# Tuning a minibinder against a YceI-like protein

The target is a lipid/polyisoprenoid-binding YceI-like domain-containing protein from Imperialibacter: MKTLLTITALVFLTVAATAGQPFKAEKGSKITVAGTSTMHDWTMVSEEIQVEATIADGGGTVEGLKLIVPVTTLKSHKSSMDDNAYKALKSDKNPQIIFNLKTSQAKGASLLQGSGQLTIAGVTKDISLEGKLEALANGKYKITGSYTLDMEAYQVEPPSFMFGTVNTGKEVTISYEIILSK

The starting design is a 92-residue minibinder: MRPRDEIRAEFRRLKASGPPEMTPAQREAVRQLRAIAEREVRELGVELRAPFSDDNLRLVLIAVADEGYMLNPDDPDEVREFLRFLDDLNAE

Predicted starting complex, target first:
Amino acid sequence: MKTLLTITALVFLTVAATAGQPFKAEKGSKITVAGTSTMHDWTMVSEEIQVEATIADGGGTVEGLKLIVPVTTLKSHKSSMDDNAYKALKSDKNPQIIFNLKTSQAKGASLLQGSGQLTIAGVTKDISLEGKLEALANGKYKITGSYTLDMEAYQVEPPSFMFGTVNTGKEVTISYEIILSK
Amino acid sequence: MRPRDEIRAEFRRLKASGPPEMTPAQREAVRQLRAIAEREVRELGVELRAPFSDDNLRLVLIAVADEGYMLNPDDPDEVREFLRFLDDLNAE
């Protein structure tokens, strides 16, 4: 009885000790936010994203992923536009955009169908999104894709200018390009 | 550079480049801005050198959007200063 319990405990510790180590976002990873307005289209980019991801052995799917985008790392290269966005996102109380992957399924041709929780401005919603998972050299991976959302679904009021004559479109498209390494 | 200096620089660049024709959304924004600006000019006692040009108002709206300028419409001093700035650009 003690010998069986010892072997069982050793087997569990061995499995836990060999569980996949998390991949992290490497320099060159970015999140791009693209939108519209009455006068023209706009973009903001963060190159300071944080990711922890578990990639299945063989690299066919993502078993877990958490993405953090610090709001003040989103830049348009226009400081007034950046400040407007940070205010609209309520960054003082909600300094991070957070995505937690819940499930992921391979769809073939390096494609993944995922679902998880996206938190923006203190509002959390379940979302479904697609991604492409590509193996790179030296055991690295790249995840790419896009997701379109409505700012008003997250209680984010699209900015308005000039007495309401210029309005920001409520739909934004988030594009992700995440380079993962250990 | 102050926000209005940046807007003025962008306005001049756009004017020199000859921007494409207005979209329907841009025409409506210009129409609305004209109506509001003319009302505020009268209420705040701002003197204009000339009636606002639709083309100049469009270029201002583009420049303001590019720079992300946020005017506080409830501050009469800020509105008055902006209307004088509009008058300056419209006279160029």
């Amino acid at each position: 009885m003690k010998t069986l319990l010892t072997i069982t405990a050793l087997v569990f510790l061995t499995v836990a000790a060999t569980a996949g180590q998390p991949f992290k976002a490497e320099k060159g990873s970015k999140i791009t936010v693209a939108g519209t307005s009455t006068m023209h289209d706009w973009t903001m980019v963060s190159e300071e994203i944080q990711v922890e991801a578990t990639i299945a052995d063989g690299g066919g799917t993502v078993e877990g992923l958490k993405l953090i985008v610090p709001v003040t790392t989103l830049k348009s290269h226009k400081s007034s536009m950046d400040d407007n966005a940070y205010k609209a996102l309520k960054s003082d109380k909600n300094p991070q955009i957070i995505f937690n992957l819940k499930t992921s399924q391979a769809k073939g041709a390096s494609l993944l169908q995922g679902s998880g929780q996206l938190t923006i401005a203190g509002v959390t919603k379940d979302i479904s999104l697609e991604g492409k998972l590509e193996a790179l050299a030296n055991g690295k991976y790249k995840i790419t894709g896009s997701y379109t959302l409505d700012m008003e679904a997250y209680q984010v009021e699209p900015p308005s200018f000039m007495f309401g004559t210029v309005n920001t479109g409520k739909e934004v498209t988030i594009s992700y390009e995440i380079i993962l390494s250990k | 550079m102050r926000p209005r200096d940046e807007i003025r620089a962008e306005f001049r660049r756009l004017k020199a480049s000859g921007p494409p024709e207005m979209t329907p959304a841009q025409r409506e924004a210009v129409r609305q801005l004209r109506a509001i600006a003319e009302r505020e000019v009268r209420e705040l006692g701002v003197e204009l050198r000339a009636p606002f040009s639709d083309d100049n108002l469009r270029l201002v709206l583009i420049a303001v959007a590019d720079e992300g300028y946020m005017l506080n419409p409830d501050d009469p001093d800020e509105v008055r200063e902006f209307l004088r700035f509009l008058d300056d650009l419209n006279a160029e």

The site on the target combines loop residues Thr38 to His40, a largely hydrophobic loop from Ser160 to Val166, and a more polar patch from His77 to Asn84 that runs into a helix. All structures and effects on binding here are computed, reflecting a prediction model's judgment of the interface, and none is measured. Each trial mutates the incumbent, the best design so far.

## Trial 1: I36F/L61I/E67R

The binder's Ile36 rests against the target's Phe163, Leu61 meets target Met39, Met162 and Val166, and Glu67 forms a salt bridge with target Lys78.

Applied to this binder, the mutations are predicted to be highly detrimental to binding. No reliable complex emerges. Arginine could repel Lys78, and either hydrophobic swap could spoil the fit, but their effects cannot be separated.

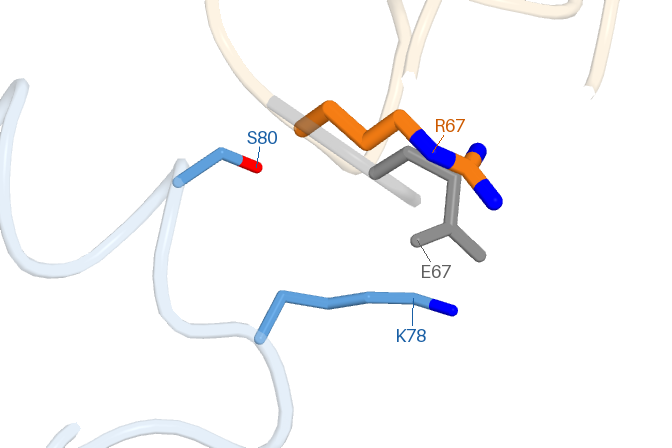
E67R beside target Lys78 and Ser80, with the old side chain in gray, the new one in orange and target residues in blue. Only one of the repeated predictions is pictured each time, with dashes for its possible hydrogen bonds; the text counts only contacts that most of the models share.

## Trial 2: I36S/L61K/F82L

Ile36 and Leu61 change again, along with Phe82, which reaches from the binder's fourth helix to target Met162.

These mutations are expected to render the binder far less potent than the incumbent. The model cannot place it with confidence. Shrinking two hydrophobic side chains while adding a charge among methionines plausibly undermines the nonpolar surface.

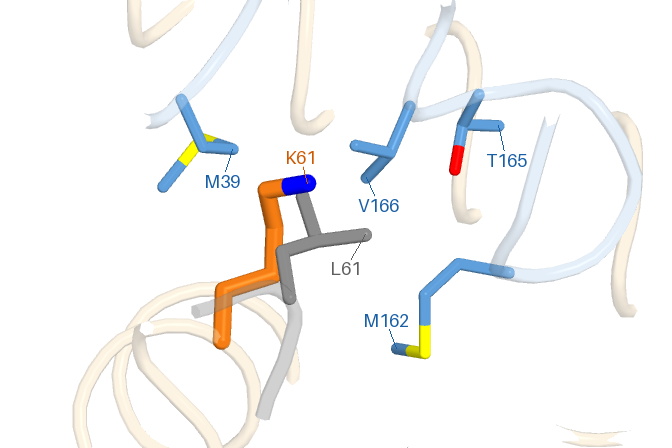
L61K with target Met39, Met162, Thr165 and Val166.

## Trial 3: L33Q/I62P/P73M

The binder's Leu33, in helix 2, and Pro73, in a loop, both touch target Phe163. Ile62, in helix 3, touches target Met39.

In simulations, this variant is predicted to bind far less favorably than the incumbent, and its docking is uncertain. A helix-disrupting proline is one suspect, and a polar glutamine beside Phe163 is another.

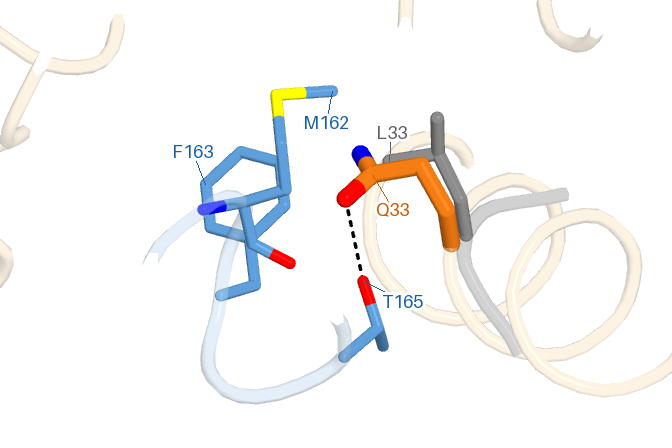
L33Q with target Met162, Phe163 and Thr165.

## Trial 4: A29I/L61Y

Ala29, in the binder's second helix, lies against target Thr165, while Leu61 spans target Met39 and Met162.

Against the target, this form is predicted to perform much worse than the incumbent. There is no dependable pose to inspect. Both replacements are larger, so crowding is a reasonable guess.

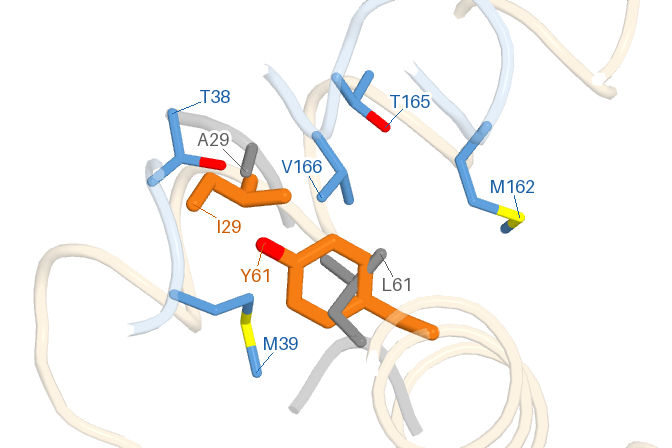
L61Y and A29I with target Thr38, Met39, Met162, Thr165 and Val166.

## Trial 5: L61F/I62K/E67F

All three sit in the binder's third helix, where Leu61 and Ile62 share target Met39 and Glu67 pairs with target Lys78.

The combination is predicted to be detrimental to binding, and again no trustworthy complex forms. Isoleucine, lysine, tyrosine and phenylalanine have now all appeared at position 61 in losing designs. Leucine's shape may matter, though it has never been changed alone.

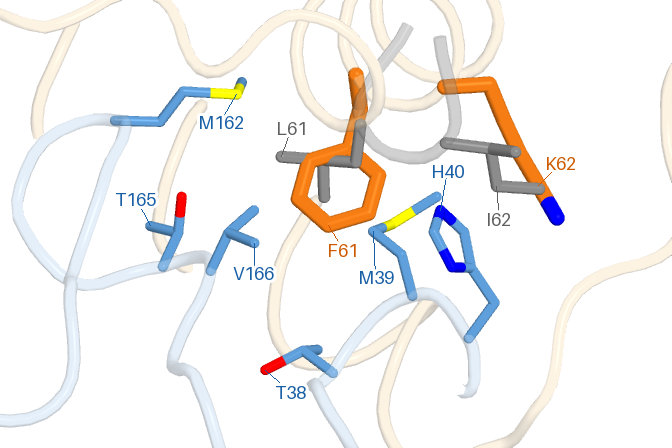
L61F and I62K with target Thr38, Met39, His40, Met162, Thr165 and Val166.

## Trial 6: L33F

The binder's Leu33, whose target partner is Phe163, becomes aromatic.

L33F is expected to render the binder more potent, and it becomes the incumbent. Phe33 keeps Phe163 and also reaches target Met162 and Thr165, although binder Ala65 loses touch with Met39. The broad ring probably covers this hydrophobic loop more fully than leucine does.

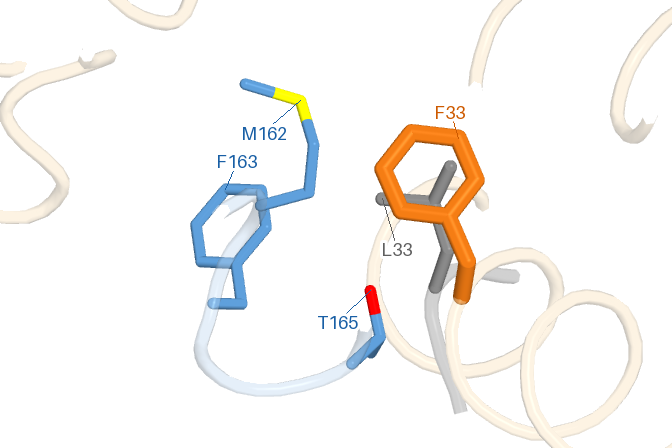
L33F with target Met162, Phe163 and Thr165.

## Trial 7: A25H/E67Y/Y69W

The binder's Ala25 grazes target Thr38, Glu67 bridges to target Lys78, and Tyr69, in the loop after helix 3, leans on target Met162.

The variant is computed to bind less favorably than the incumbent. His25 remains marginal and Trp69 retains Met162. Tyr67 lies against Lys78 and Ser80 and takes over binder Gly68's backbone hydrogen bond to target Asn84. Binder Leu71 loses Met162. New contacts from binder Pro3 and Glu6 apparently do not compensate, and the missing salt bridge may be part of the cost.

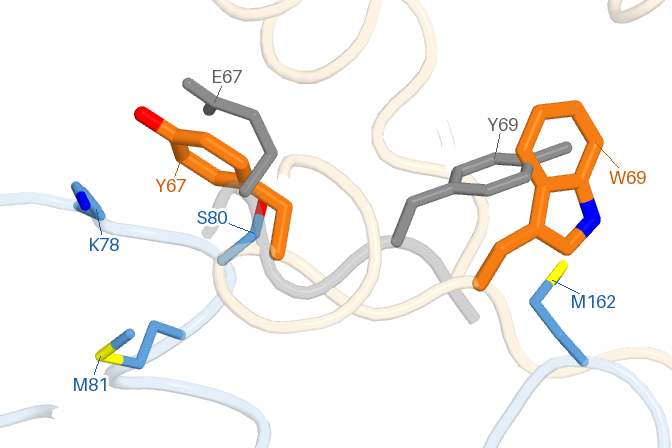
E67Y and Y69W with target Lys78, Ser80, Met81 and Met162.

## Trial 8: Y69F/F82E

The binder's Tyr69 and Phe82 both contact target Met162.

This form is predicted to perform far worse than the incumbent, with no convincing bound arrangement. Losing a hydroxyl at 69 is the milder change. A carboxylate in place of a hydrophobic ring seems the likelier problem, though neither is tested alone.

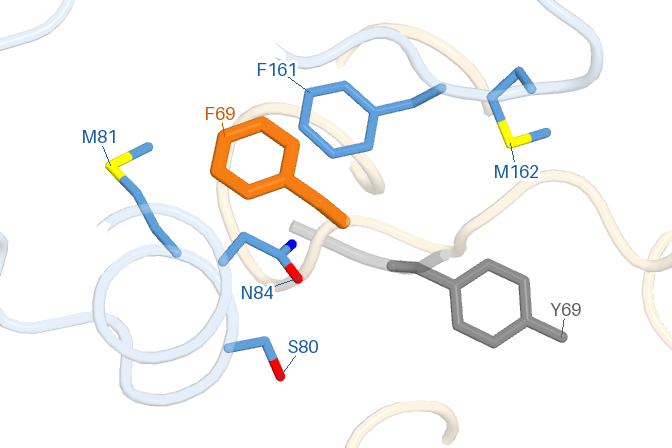
Y69F with target Ser80, Met81, Asn84, Phe161 and Met162.

## Trial 9: V64L/D66V/L71R

The binder's Val64 touches target Met162, Asp66 makes a backbone hydrogen bond to target His40, and Leu71 contacts both Met162 and Phe163.

Together, these mutations are predicted to be detrimental to binding. Leu64 keeps Met162, Val66 touches His40 without the hydrogen bond, and Arg71 only brushes Met162. Binder Asn72 gains hydrogen bonds to the target loop's backbone, but Leu61, Pro73 and Phe82 lose hydrophobic contacts. Arginine may be unsettling this nonpolar cluster.

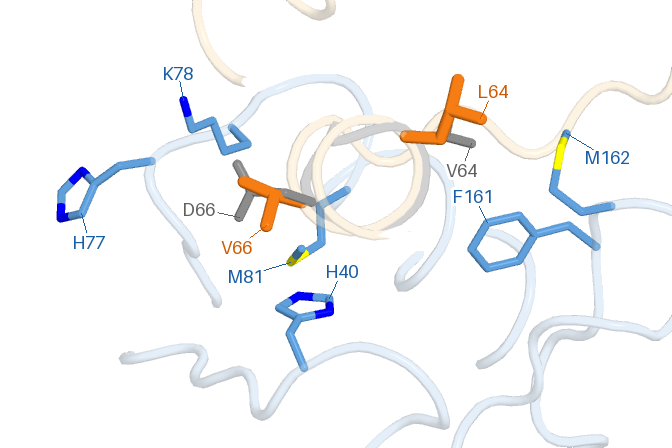
D66V and V64L with target His40, His77, Lys78, Met81, Phe161 and Met162.

## Trial 10: F52L

Phe52 sits in a binder loop and has no persistent contact with the target.

F52L is expected to leave the binder about as potent as the incumbent, and it is not carried forward. Leu52 also stays clear of the target, which fits the neutral result. Binder Glu67 gains a backbone hydrogen bond to target Ser80 without evident benefit.

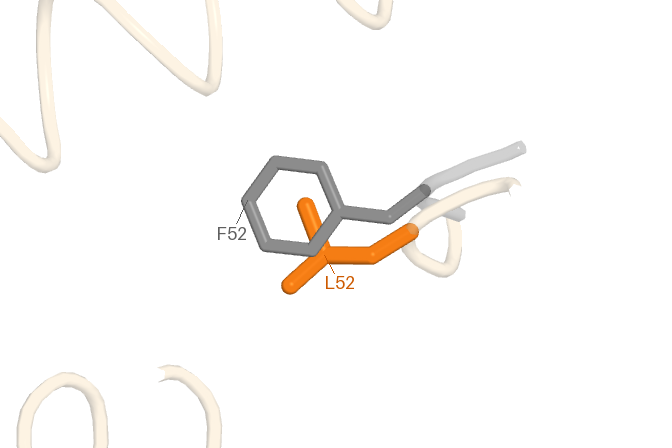
F52L, with no target residue close enough to be drawn.

## Trial 11: P3G/P20G

Both prolines lie in binder loops, and neither engages the target consistently.

In simulations, the double variant is predicted to bind more favorably, and it becomes the incumbent. The glycines stay off the interface, but binder Asp66 now touches target His77, and Glu67 hydrogen bonds to Ser80 while giving up its packing against Lys78. Added flexibility might let the binder settle differently, though that is speculation.

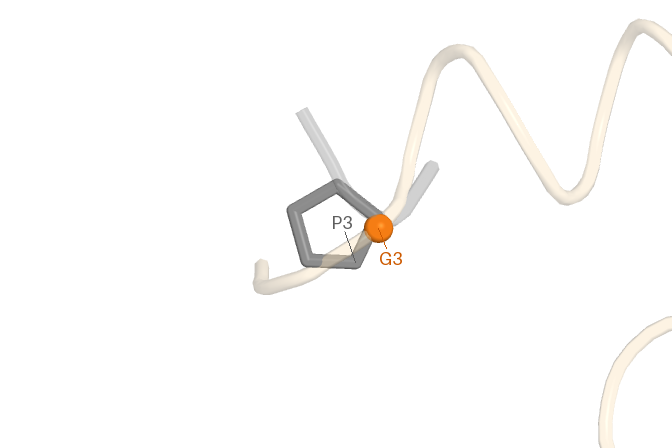
P3G, with no target residue near enough to appear.

## Trial 12: M70F

Met70, in the loop after the binder's third helix, lies against target Asn84 and Phe161.

The M70F form is predicted to perform worse than the incumbent. Phe70 holds neither partner, and binder Asp66 loses His77, although Glu10 gains a salt bridge to target Lys78. A flexible methionine seems to fit where a rigid ring cannot.

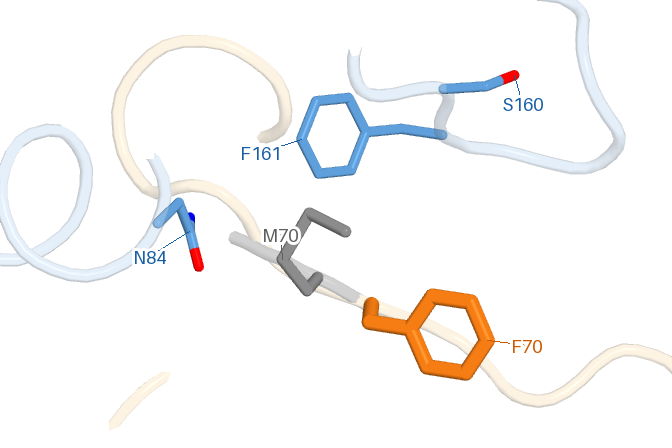
M70F with target Asn84, Ser160 and Phe161.

## Trial 13: R8A/E43R/I62L

Arg8 and Glu43, in the binder's first and second helices, have no lasting target partners. Ile62 touches target Met39.

The set is predicted to be beneficial for binding and becomes the incumbent. Leu62 keeps Met39, while Ala8 and Arg43 remain off the interface. Binder Leu61 loses Val166 and Asp66 loses its backbone bond to His40, so the contacts do not explain the gain. Alanine and leucine both suit helices, which might help, but no single mutation can take the credit.

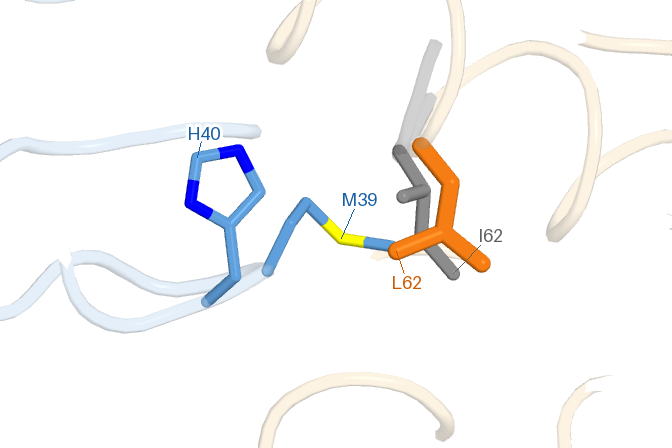
I62L with target Met39 and His40.

## Trial 14: R2K/L71F

The binder's Arg2 now forms a salt bridge with target Asp83, and Leu71 contacts target Met162 and Phe163.

This pair is expected to render the binder far less potent than the incumbent. Phe71 keeps both partners, but Lys2 does not hold Asp83, and binder Asp66 trades His77 for a hydrogen bond to His40. Lysine may lack arginine's reach, or the larger ring may shift the binder away from the polar patch.

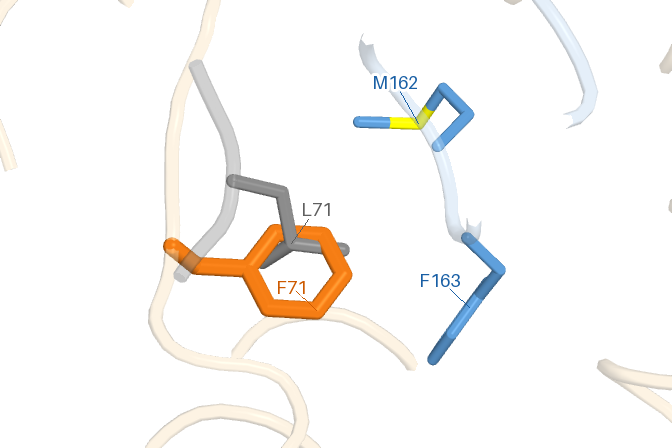
L71F with target Met162 and Phe163.

## Trial 15: E67M

The binder's Glu67 makes a salt bridge with target Lys78 and a backbone hydrogen bond to target Ser80.

The E67M variant is computed to bind less favorably than the incumbent. Met67 still touches Lys78 and keeps the backbone bond, and binder Leu61 regains Val166, but the salt bridge is gone. The negative charge therefore seems to matter, consistent with the losing designs that carry arginine, phenylalanine or tyrosine here.

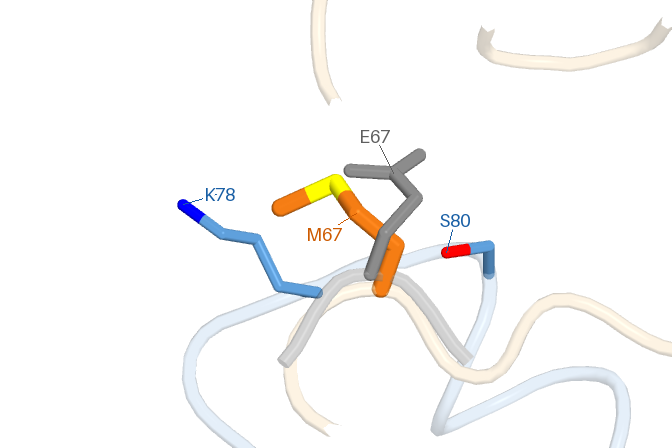
E67M with target Lys78 and Ser80.

## Trial 16: V64Y

Val64, in the binder's third helix, touches target Met162.

The V64Y form is predicted to perform on a par with the incumbent and is not kept. Tyr64 retains Met162. Binder Leu61 regains Val166 and Asp66 shifts its hydrogen bonding from His77 to His40, while Glu40 loses target Phe163. The position apparently has room for a ring, with gains and losses roughly cancelling.

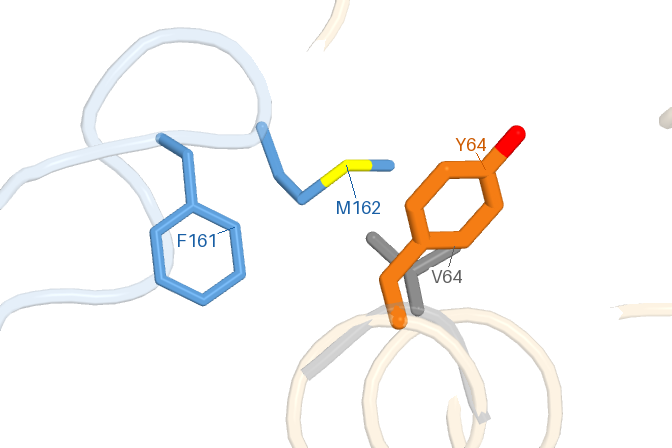
V64Y with target Phe161 and Met162.

## What this target wants

The best design is the incumbent from trial 13: MRGRDEIAAEFRRLKASGPGEMTPAQREAVRQFRAIAEREVRRLGVELRAPFSDDNLRLVLLAVADEGYMLNPDDPDEVREFLRFLDDLNAE

It carries P3G/R8A/P20G/L33F/E43R/I62L. Its modelled interface is confident, and it is predicted to bind far better than the start.

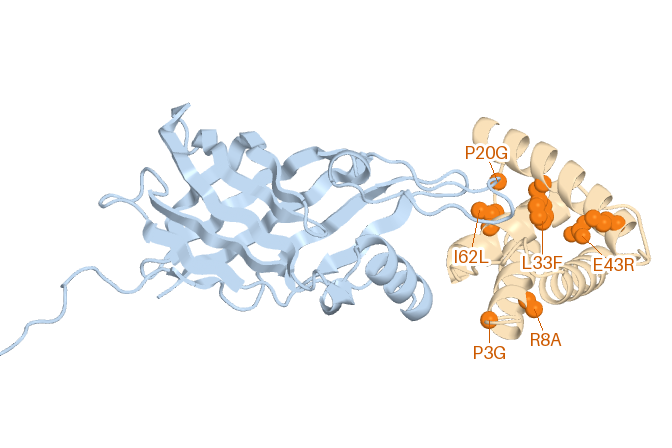
The final complex, with the target in pale blue, the binder in pale orange and the side chains that differ from the start as orange spheres.

The predictions favor a hydrophobic cradle for the target's Phe161, Met162 and Phe163. Binder Phe33 is the one improvement isolated to a single mutation, and Ile36, Val64, Tyr69, Leu71, Pro73, Val79 and Phe82 complete the surface. Position 70 prefers flexible methionine to phenylalanine, while 64 tolerates tyrosine. Target Met39 is held by binder Leu61, Leu62 and Ala65, with Gln26 hydrogen bonding to its backbone.

On the polar side, the predictions favor an acidic residue at binder position 67, facing target Lys78. The best design also pairs Arg2 with target Asp83, Asp66 with His77, and the Gly68 backbone with Asn84, though none of these is tested alone.

The clearest changes to avoid are removing the charge at 67 and putting phenylalanine at 70. Replacing Leu61, adding charges at 71 or 82, placing proline in helix 3 and combining R2K with L71F also accompany weaker predicted binding, but that evidence comes only from combined mutations.